# A nanobody at the surface of a fungal alcohol dehydrogenase-like domain

Our target was the alcohol dehydrogenase-like N-terminal domain-containing protein from Sparassis crispa: MPAQQKALIVRYKQGPFVIRAVDIPTPGFGELLVKVESSALNPVDWKMQTRGIFITEYPAVLGLDAAGIVVGFGRRVSGFAIGDRVFTEGAFDNAHATFQQYILADADITAKVCTQHAMCPCLPLR

Our starting binder was a nanobody of 114 residues: QVQLVESGGGLVQVGGSLRLSCVVSGSIFSLSRVGWYRQAPGKRREMVADIGYSGRIYYAGSVKGRFTISRDNAKKTSYLQMNNVKPEDTGVYYCRLLFRRDYWGQGTQVTVSS

Here is the predicted structure of the unmutated complex.
Amino acid sequence: MPAQQKALIVRYKQGPFVIRAVDIPTPGFGELLVKVESSALNPVDWKMQTRGIFITEYPAVLGLDAAGIVVGFGRRVSGFAIGDRVFTEGAFDNAHATFQQYILADADITAKVCTQHAMCPCLPLR
Amino acid sequence: QVQLVESGGGLVQVGGSLRLSCVVSGSIFSLSRVGWYRQAPGKRREMVADIGYSGRIYYAGSVKGRFTISRDNAKKTSYLQMNNVKPEDTGVYYCRLLFRRDYWGQGTQVTVSS
């Protein structure tokens, strides 16, 4: 694993999105490390950037939704394997926000995404 | 200023039902994920159920099929319907609101008696 990644950040209140190198976070208890393949753009992300709302510290990584691949996990994670495709919602700090290449995700609120199979317990891809 | 108030806890017999509510003050409710967590004495707080701002729902395996989480954005309220309760469901239940940071309620006690 490289030590750093690229993230789309806002450096100051109401500033533009810029790409910067940031550290890849380390998954802690109950966390997955997810390589992001796609993120959703939500209206709130635009509002946070343009109006400077709901951001208390800068620089800030934004983004609330991501789909990606599990590339690591911390302690006490069950039900996931390296290479699993997943979808995750919600972020509460720069390590979990989704406008970056690698994010942490809480395993308890992350769903597997798979092709349709009769035995697959994960969420269908949309 | 965001505040969360849980209610509906109490004593319930094994196999019974209980409905918990979490009322949130603040405009961010509809933008947030809402979770219910529980903590038994001497144990770690654990996720029970979570509902995202888009309505996507997750349950802990131990409660799937017995508990139902829902939200009403107009009332800024999340509900946890607990059916067919078991002794291991005993604990303090906390509401969690997640939007950039965690907000937690003070908890409501649920005690399952035989």

The site was mostly loops. The target offered hydrophobic surface at Val44, Phe54, Phe92 and Ile109, along with acidic strand residues such as Asp65 and Glu89. I'll number each chain sequentially, without an antibody scheme, and call the best binder at each point the working design. Every structure and binding outcome here came from computation, and none was measured.

## The CDR1 and CDR2 contacts

Let's begin with Y53M. In the binder's CDR2, Tyr53 lay against target Leu64 and Asp65 and hydrogen-bonded to the aspartate. What the substitution did to predicted binding was weaken it sharply. The mutant had no reliable pose, but the lost hydrogen bond may have mattered in this starting background.

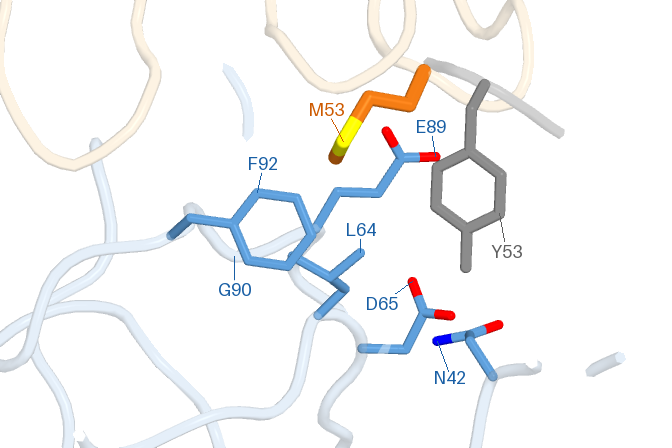
Y53M is shown with the old side chain in gray, the new one in orange, and target residues including Leu64, Asp65 and Glu89 in blue. Throughout, dashed lines are the polar contacts of just the one model drawn; the description keeps to bonds found in a majority of the models.

I28V shortened a CDR1 residue that rested on target Phe54. Computed against the working design, the outcome was negative for binding. The placement became uncertain, and one possibility is that valine, a carbon shorter, reached the ring less well.

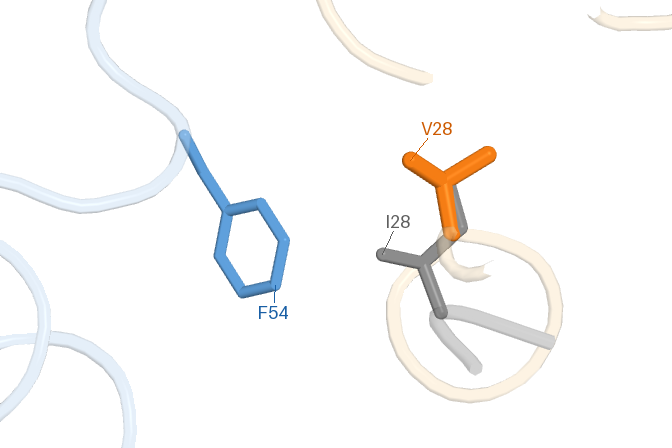
I28V is shown beside target Phe54.

R33K changed the binder's Arg33, also in CDR1, which formed a salt bridge with target Glu89, hydrogen-bonded to its backbone, and touched Gly90 and Ile109. The mutant's predicted affinity was far lower than the working design's. No dependable complex emerged. Lysine kept the charge, so arginine's reach and hydrogen-bonding geometry probably counted too.

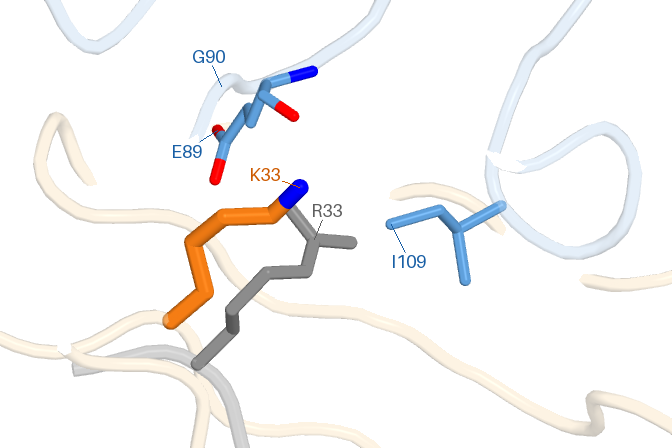
R33K is shown with target Glu89, Gly90 and Ile109.

## CDR3 and the patch around target Glu89

R101A trimmed a CDR3 arginine that only grazed target Phe92. The substitution was expected to improve binding, and it entered the working design. Alanine grazed the same residue, so the contacts didn't explain the gain. Perhaps a small side chain suited the loop better.

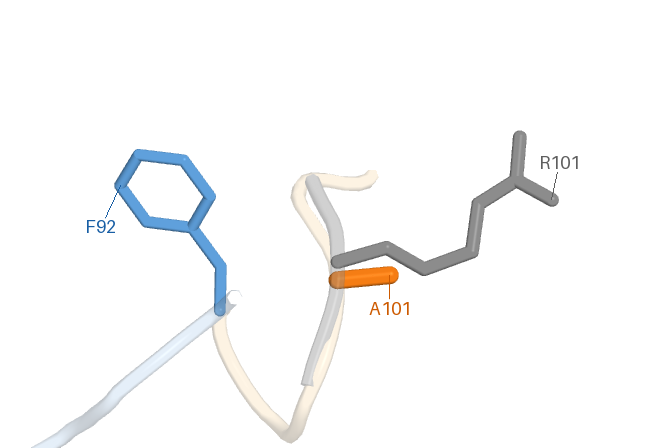
R101A is shown next to target Phe92.

F99G removed a CDR3 ring that sat against target Phe54 and Leu64. Benchmarked against the working design, now carrying Ala101, the mutant ranked far lower for predicted binding. It could not be placed with confidence. Glycine likely gave up hydrophobic packing and loosened the loop as well.

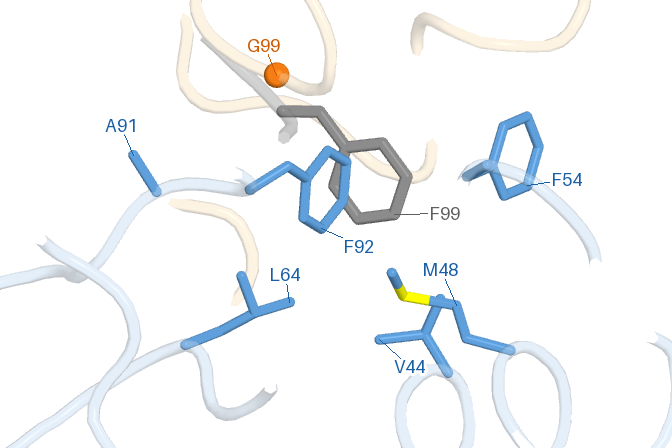
F99G is shown among target residues including Val44, Phe54 and Leu64.

R33S took us back to binder Arg33, which in this model hydrogen-bonded to the backbone of target Glu89 and lay along Glu89, Gly90 and Ile109. The binder with serine was a much weaker predicted hit than the working design. Its pose was unresolved, and serine was presumably too short to span that patch.

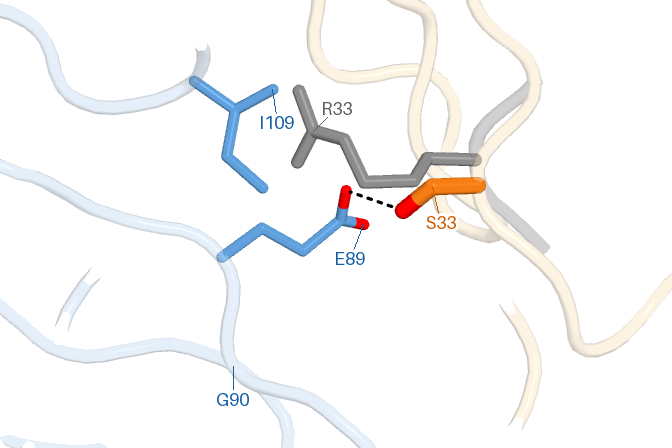
R33S is shown with target Glu89, Gly90 and Ile109.

A101Y put a ring where binder Ala101 just brushed target Phe92. What this did to modelled binding was weaken it greatly. There was no trustworthy structure to inspect, although the result fitted a preference for little bulk here.

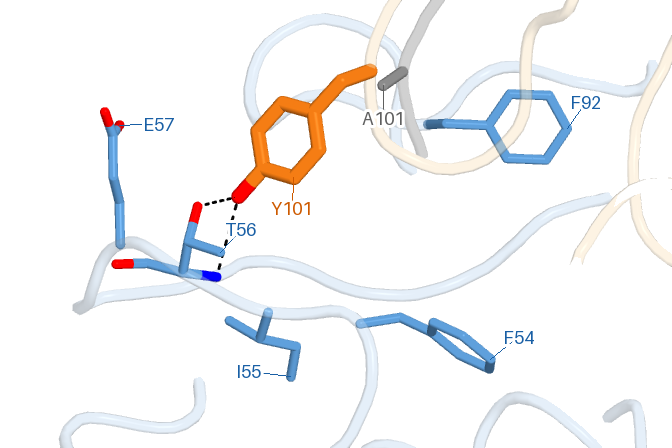
A101Y is shown near target residues including Phe54, Thr56 and Phe92.

R33F offered an aromatic side chain in place of the arginine that met target Glu89, Gly90 and Ile109. Against the working design, the computed outcome was strongly negative. The binding mode was uncertain, but bulk apparently could not replace arginine's polar interactions.

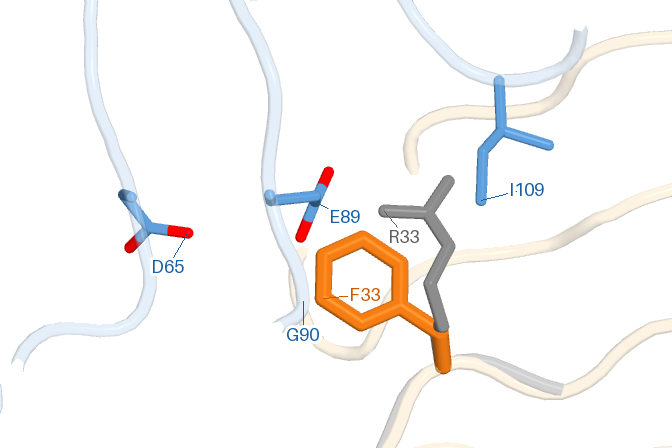
R33F is laid onto the earlier design's pose, with target Asp65, Glu89, Gly90 and Ile109.

## CDR2 and the CDR1 arginine

Y58F removed the hydroxyl from a CDR2 tyrosine lying across target Ile109, Thr110 and Ala111. The mutant's predicted affinity was higher, and the working design became Y58F/R101A. Phenylalanine kept the same partners. I would infer that the ring did the packing, while the hydroxyl may have been costly to pull out of water.

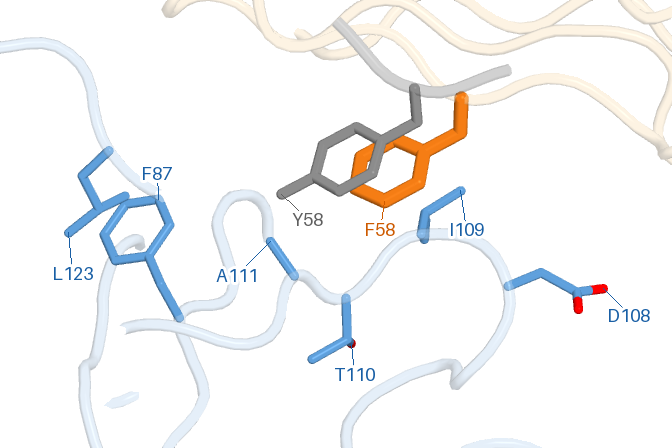
Y58F is shown with target residues including Ile109, Thr110 and Ala111.

Y53M then came up in this new background, where binder Tyr53 hydrogen-bonded to target Asp65 and the Gly90 backbone, and through its own backbone to Glu89. This time it was expected to leave binding about as it was, and it wasn't kept. Methionine retained the backbone bond and rested on target Glu89 and Gly90, while binder Arg33 lost its salt bridge and its Gly90 contact. The two adopted substitutions may have made the interface more tolerant, so an outcome in one background need not transfer to another.

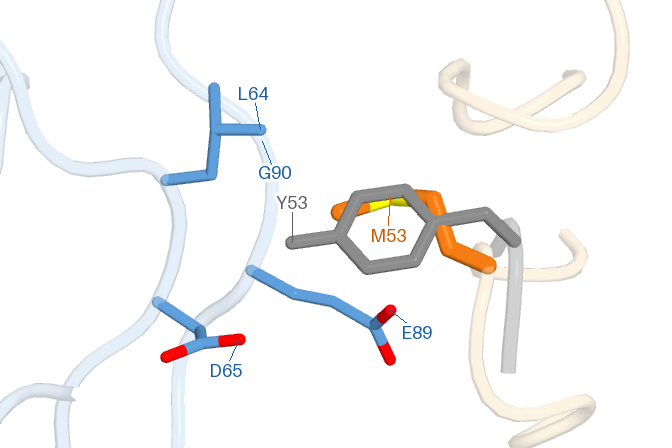
Y53M is shown with target Leu64, Asp65, Glu89 and Gly90.

R33E reversed the charge of binder Arg33, which was salt-bridged to target Glu89 in the working design. Benchmarked against that design, the mutant ranked far lower for computed binding. No convincing pose was found. Repulsion may have contributed, but since lysine, serine and phenylalanine also fared badly, losing arginine itself was the simpler explanation.

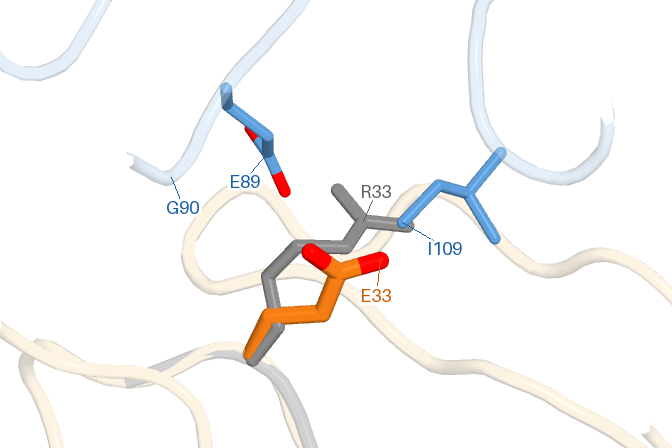
R33E is laid onto the earlier design's pose, beside target Glu89, Gly90 and Ile109.

## CDR3 beside target Phe92

R96L replaced a CDR3 arginine that now made only glancing contact with target Phe92. The binder with leucine was a far weaker predicted hit. It had no settled pose, and such a faint contact hardly explained the drop. Arg96 had formed a salt bridge with target Asp106 in the starting model, so its charge may have mattered, or it may have supported the loop.

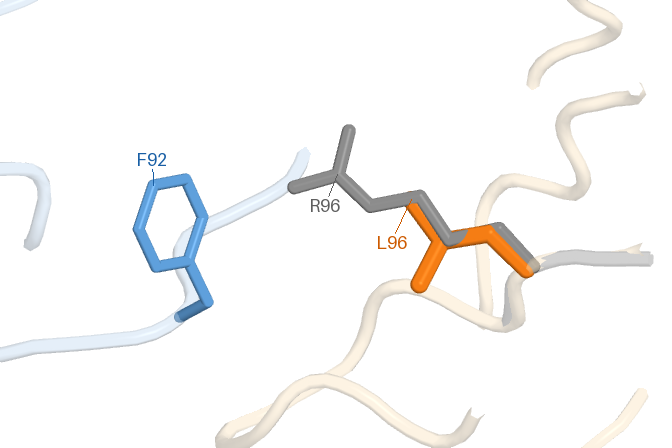
R96L is laid onto the earlier design's pose, near target Phe92.

A101I introduced a branched side chain where binder Ala101 skimmed target Ala91 and Phe92. What it did to predicted binding was weaken it. Isoleucine reached target Thr56, and binder Arg100 gained a hydrogen bond to target Asn94, but binder Leu98 came off target Gly90. The extra bulk probably shifted the loop at a cost the new contacts didn't repay.

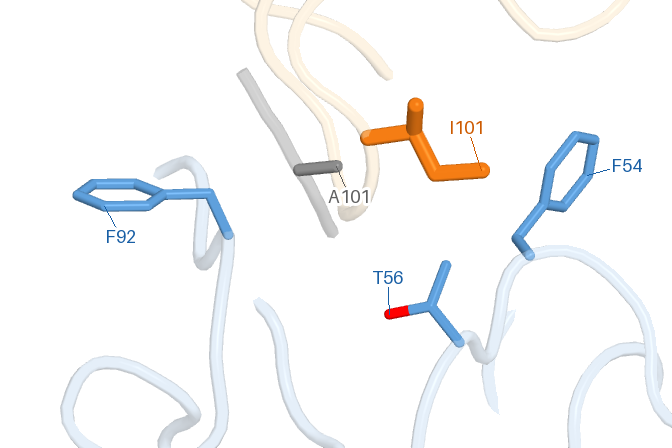
A101I is shown with target Phe54, Thr56 and Phe92.

D102V changed the neighboring binder aspartate, which scarcely met target Phe92. It was expected to improve binding, and the working design became Y58F/R101A/D102V. Valine packed against Phe92, plausibly because a nonpolar side chain suited that ring better than a carboxylate did.

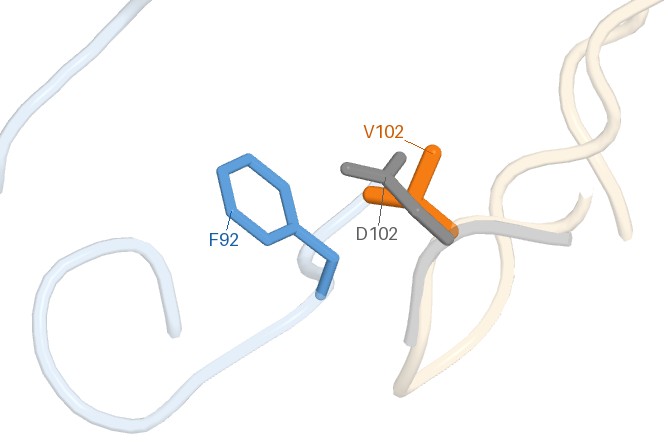
D102V is shown beside target Phe92.

## The contacts at target Val44 and Ile109

L31Y enlarged a CDR1 leucine that leaned on target Val44. Benchmarked against the working design, it ranked about equally for predicted binding, so leucine stayed. Tyrosine touched both Val44 and Phe54, and binder Phe99 picked up target Met48, while framework Arg44 lost target Phe29. Those changes may have cancelled out.

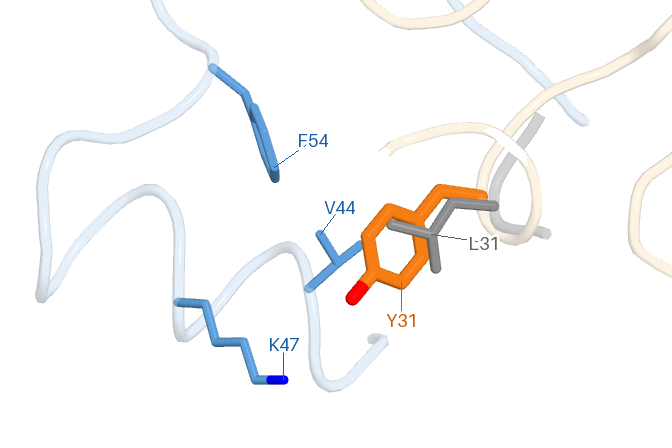
L31Y is shown with target Val44, Lys47 and Phe54.

D50V placed a hydrophobic side chain where the binder's Asp50, in CDR2, rested against target Ile109. Computed against the working design, the outcome was strongly negative for binding. No reliable pose was available to show why. The aspartate might have helped organize the binder's own surface, but that is a guess.

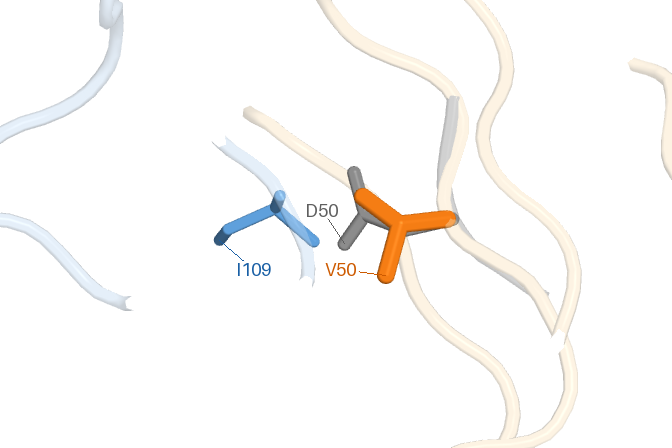
D50V is laid onto the earlier design's pose, next to target Ile109.

L31P exchanged the binder leucine on target Val44 for proline. The mutant's predicted affinity was lower than the working design's. Proline only brushed Val44 and Leu64. Binder Tyr53 gained packing on target Leu64 but lost its hydrogen bonds to the Leu64 and Gly90 backbones, and framework Arg44 left target Phe29. Proline likely lacked the reach of leucine or tyrosine and may have constrained the loop.

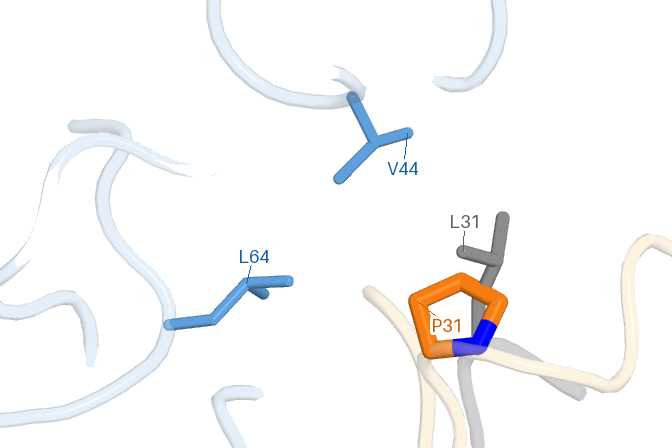
L31P is shown with target Val44 and Leu64.

## The interface as a whole

The best design overall was Y58F/R101A/D102V. It ranked far above the start for predicted binding, with an interface modelled at moderate confidence.

Here is its sequence: QVQLVESGGGLVQVGGSLRLSCVVSGSIFSLSRVGWYRQAPGKRREMVADIGYSGRIFYAGSVKGRFTISRDNAKKTSYLQMNNVKPEDTGVYYCRLLFRAVYWGQGTQVTVSS

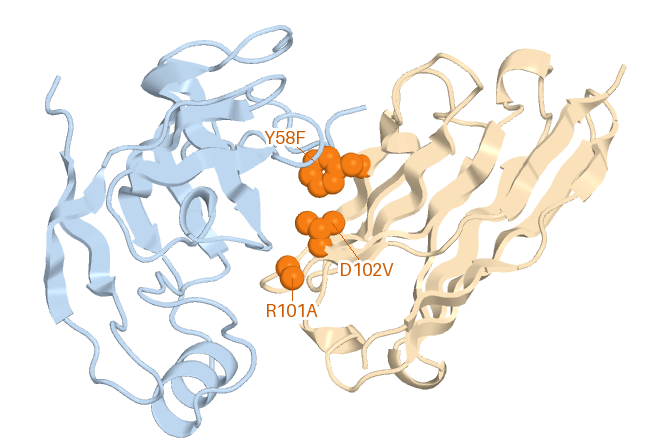
The final complex is shown with the target in pale blue, the binder in pale orange, and the Y58F/R101A/D102V side chains as orange spheres.

So what did this target want? The predictions favored arginine at binder position 33, facing target Glu89, and no tested replacement came close. They also favored keeping binder Asp50 and Arg96, although their contacts didn't reveal why. Binder Tyr53 supplied a hydrogen bond to target Asp65, but its importance depended on the background.

Around those polar residues, the predictions favored well-fitted hydrophobic side chains: binder Phe99 on target Val44, Phe54 and Leu64, Ile28 on target Phe54, Phe58 across target Ile109 to Ala111, and Val102 on target Phe92. Leucine or tyrosine at binder position 31 covered target Val44, and alanine did best at binder position 101.

In the binder, they argued against bulk at 101, proline at 31, trimming the side chains at 28 or 99, and making a charged residue hydrophobic merely because it touched a hydrophobic neighbor.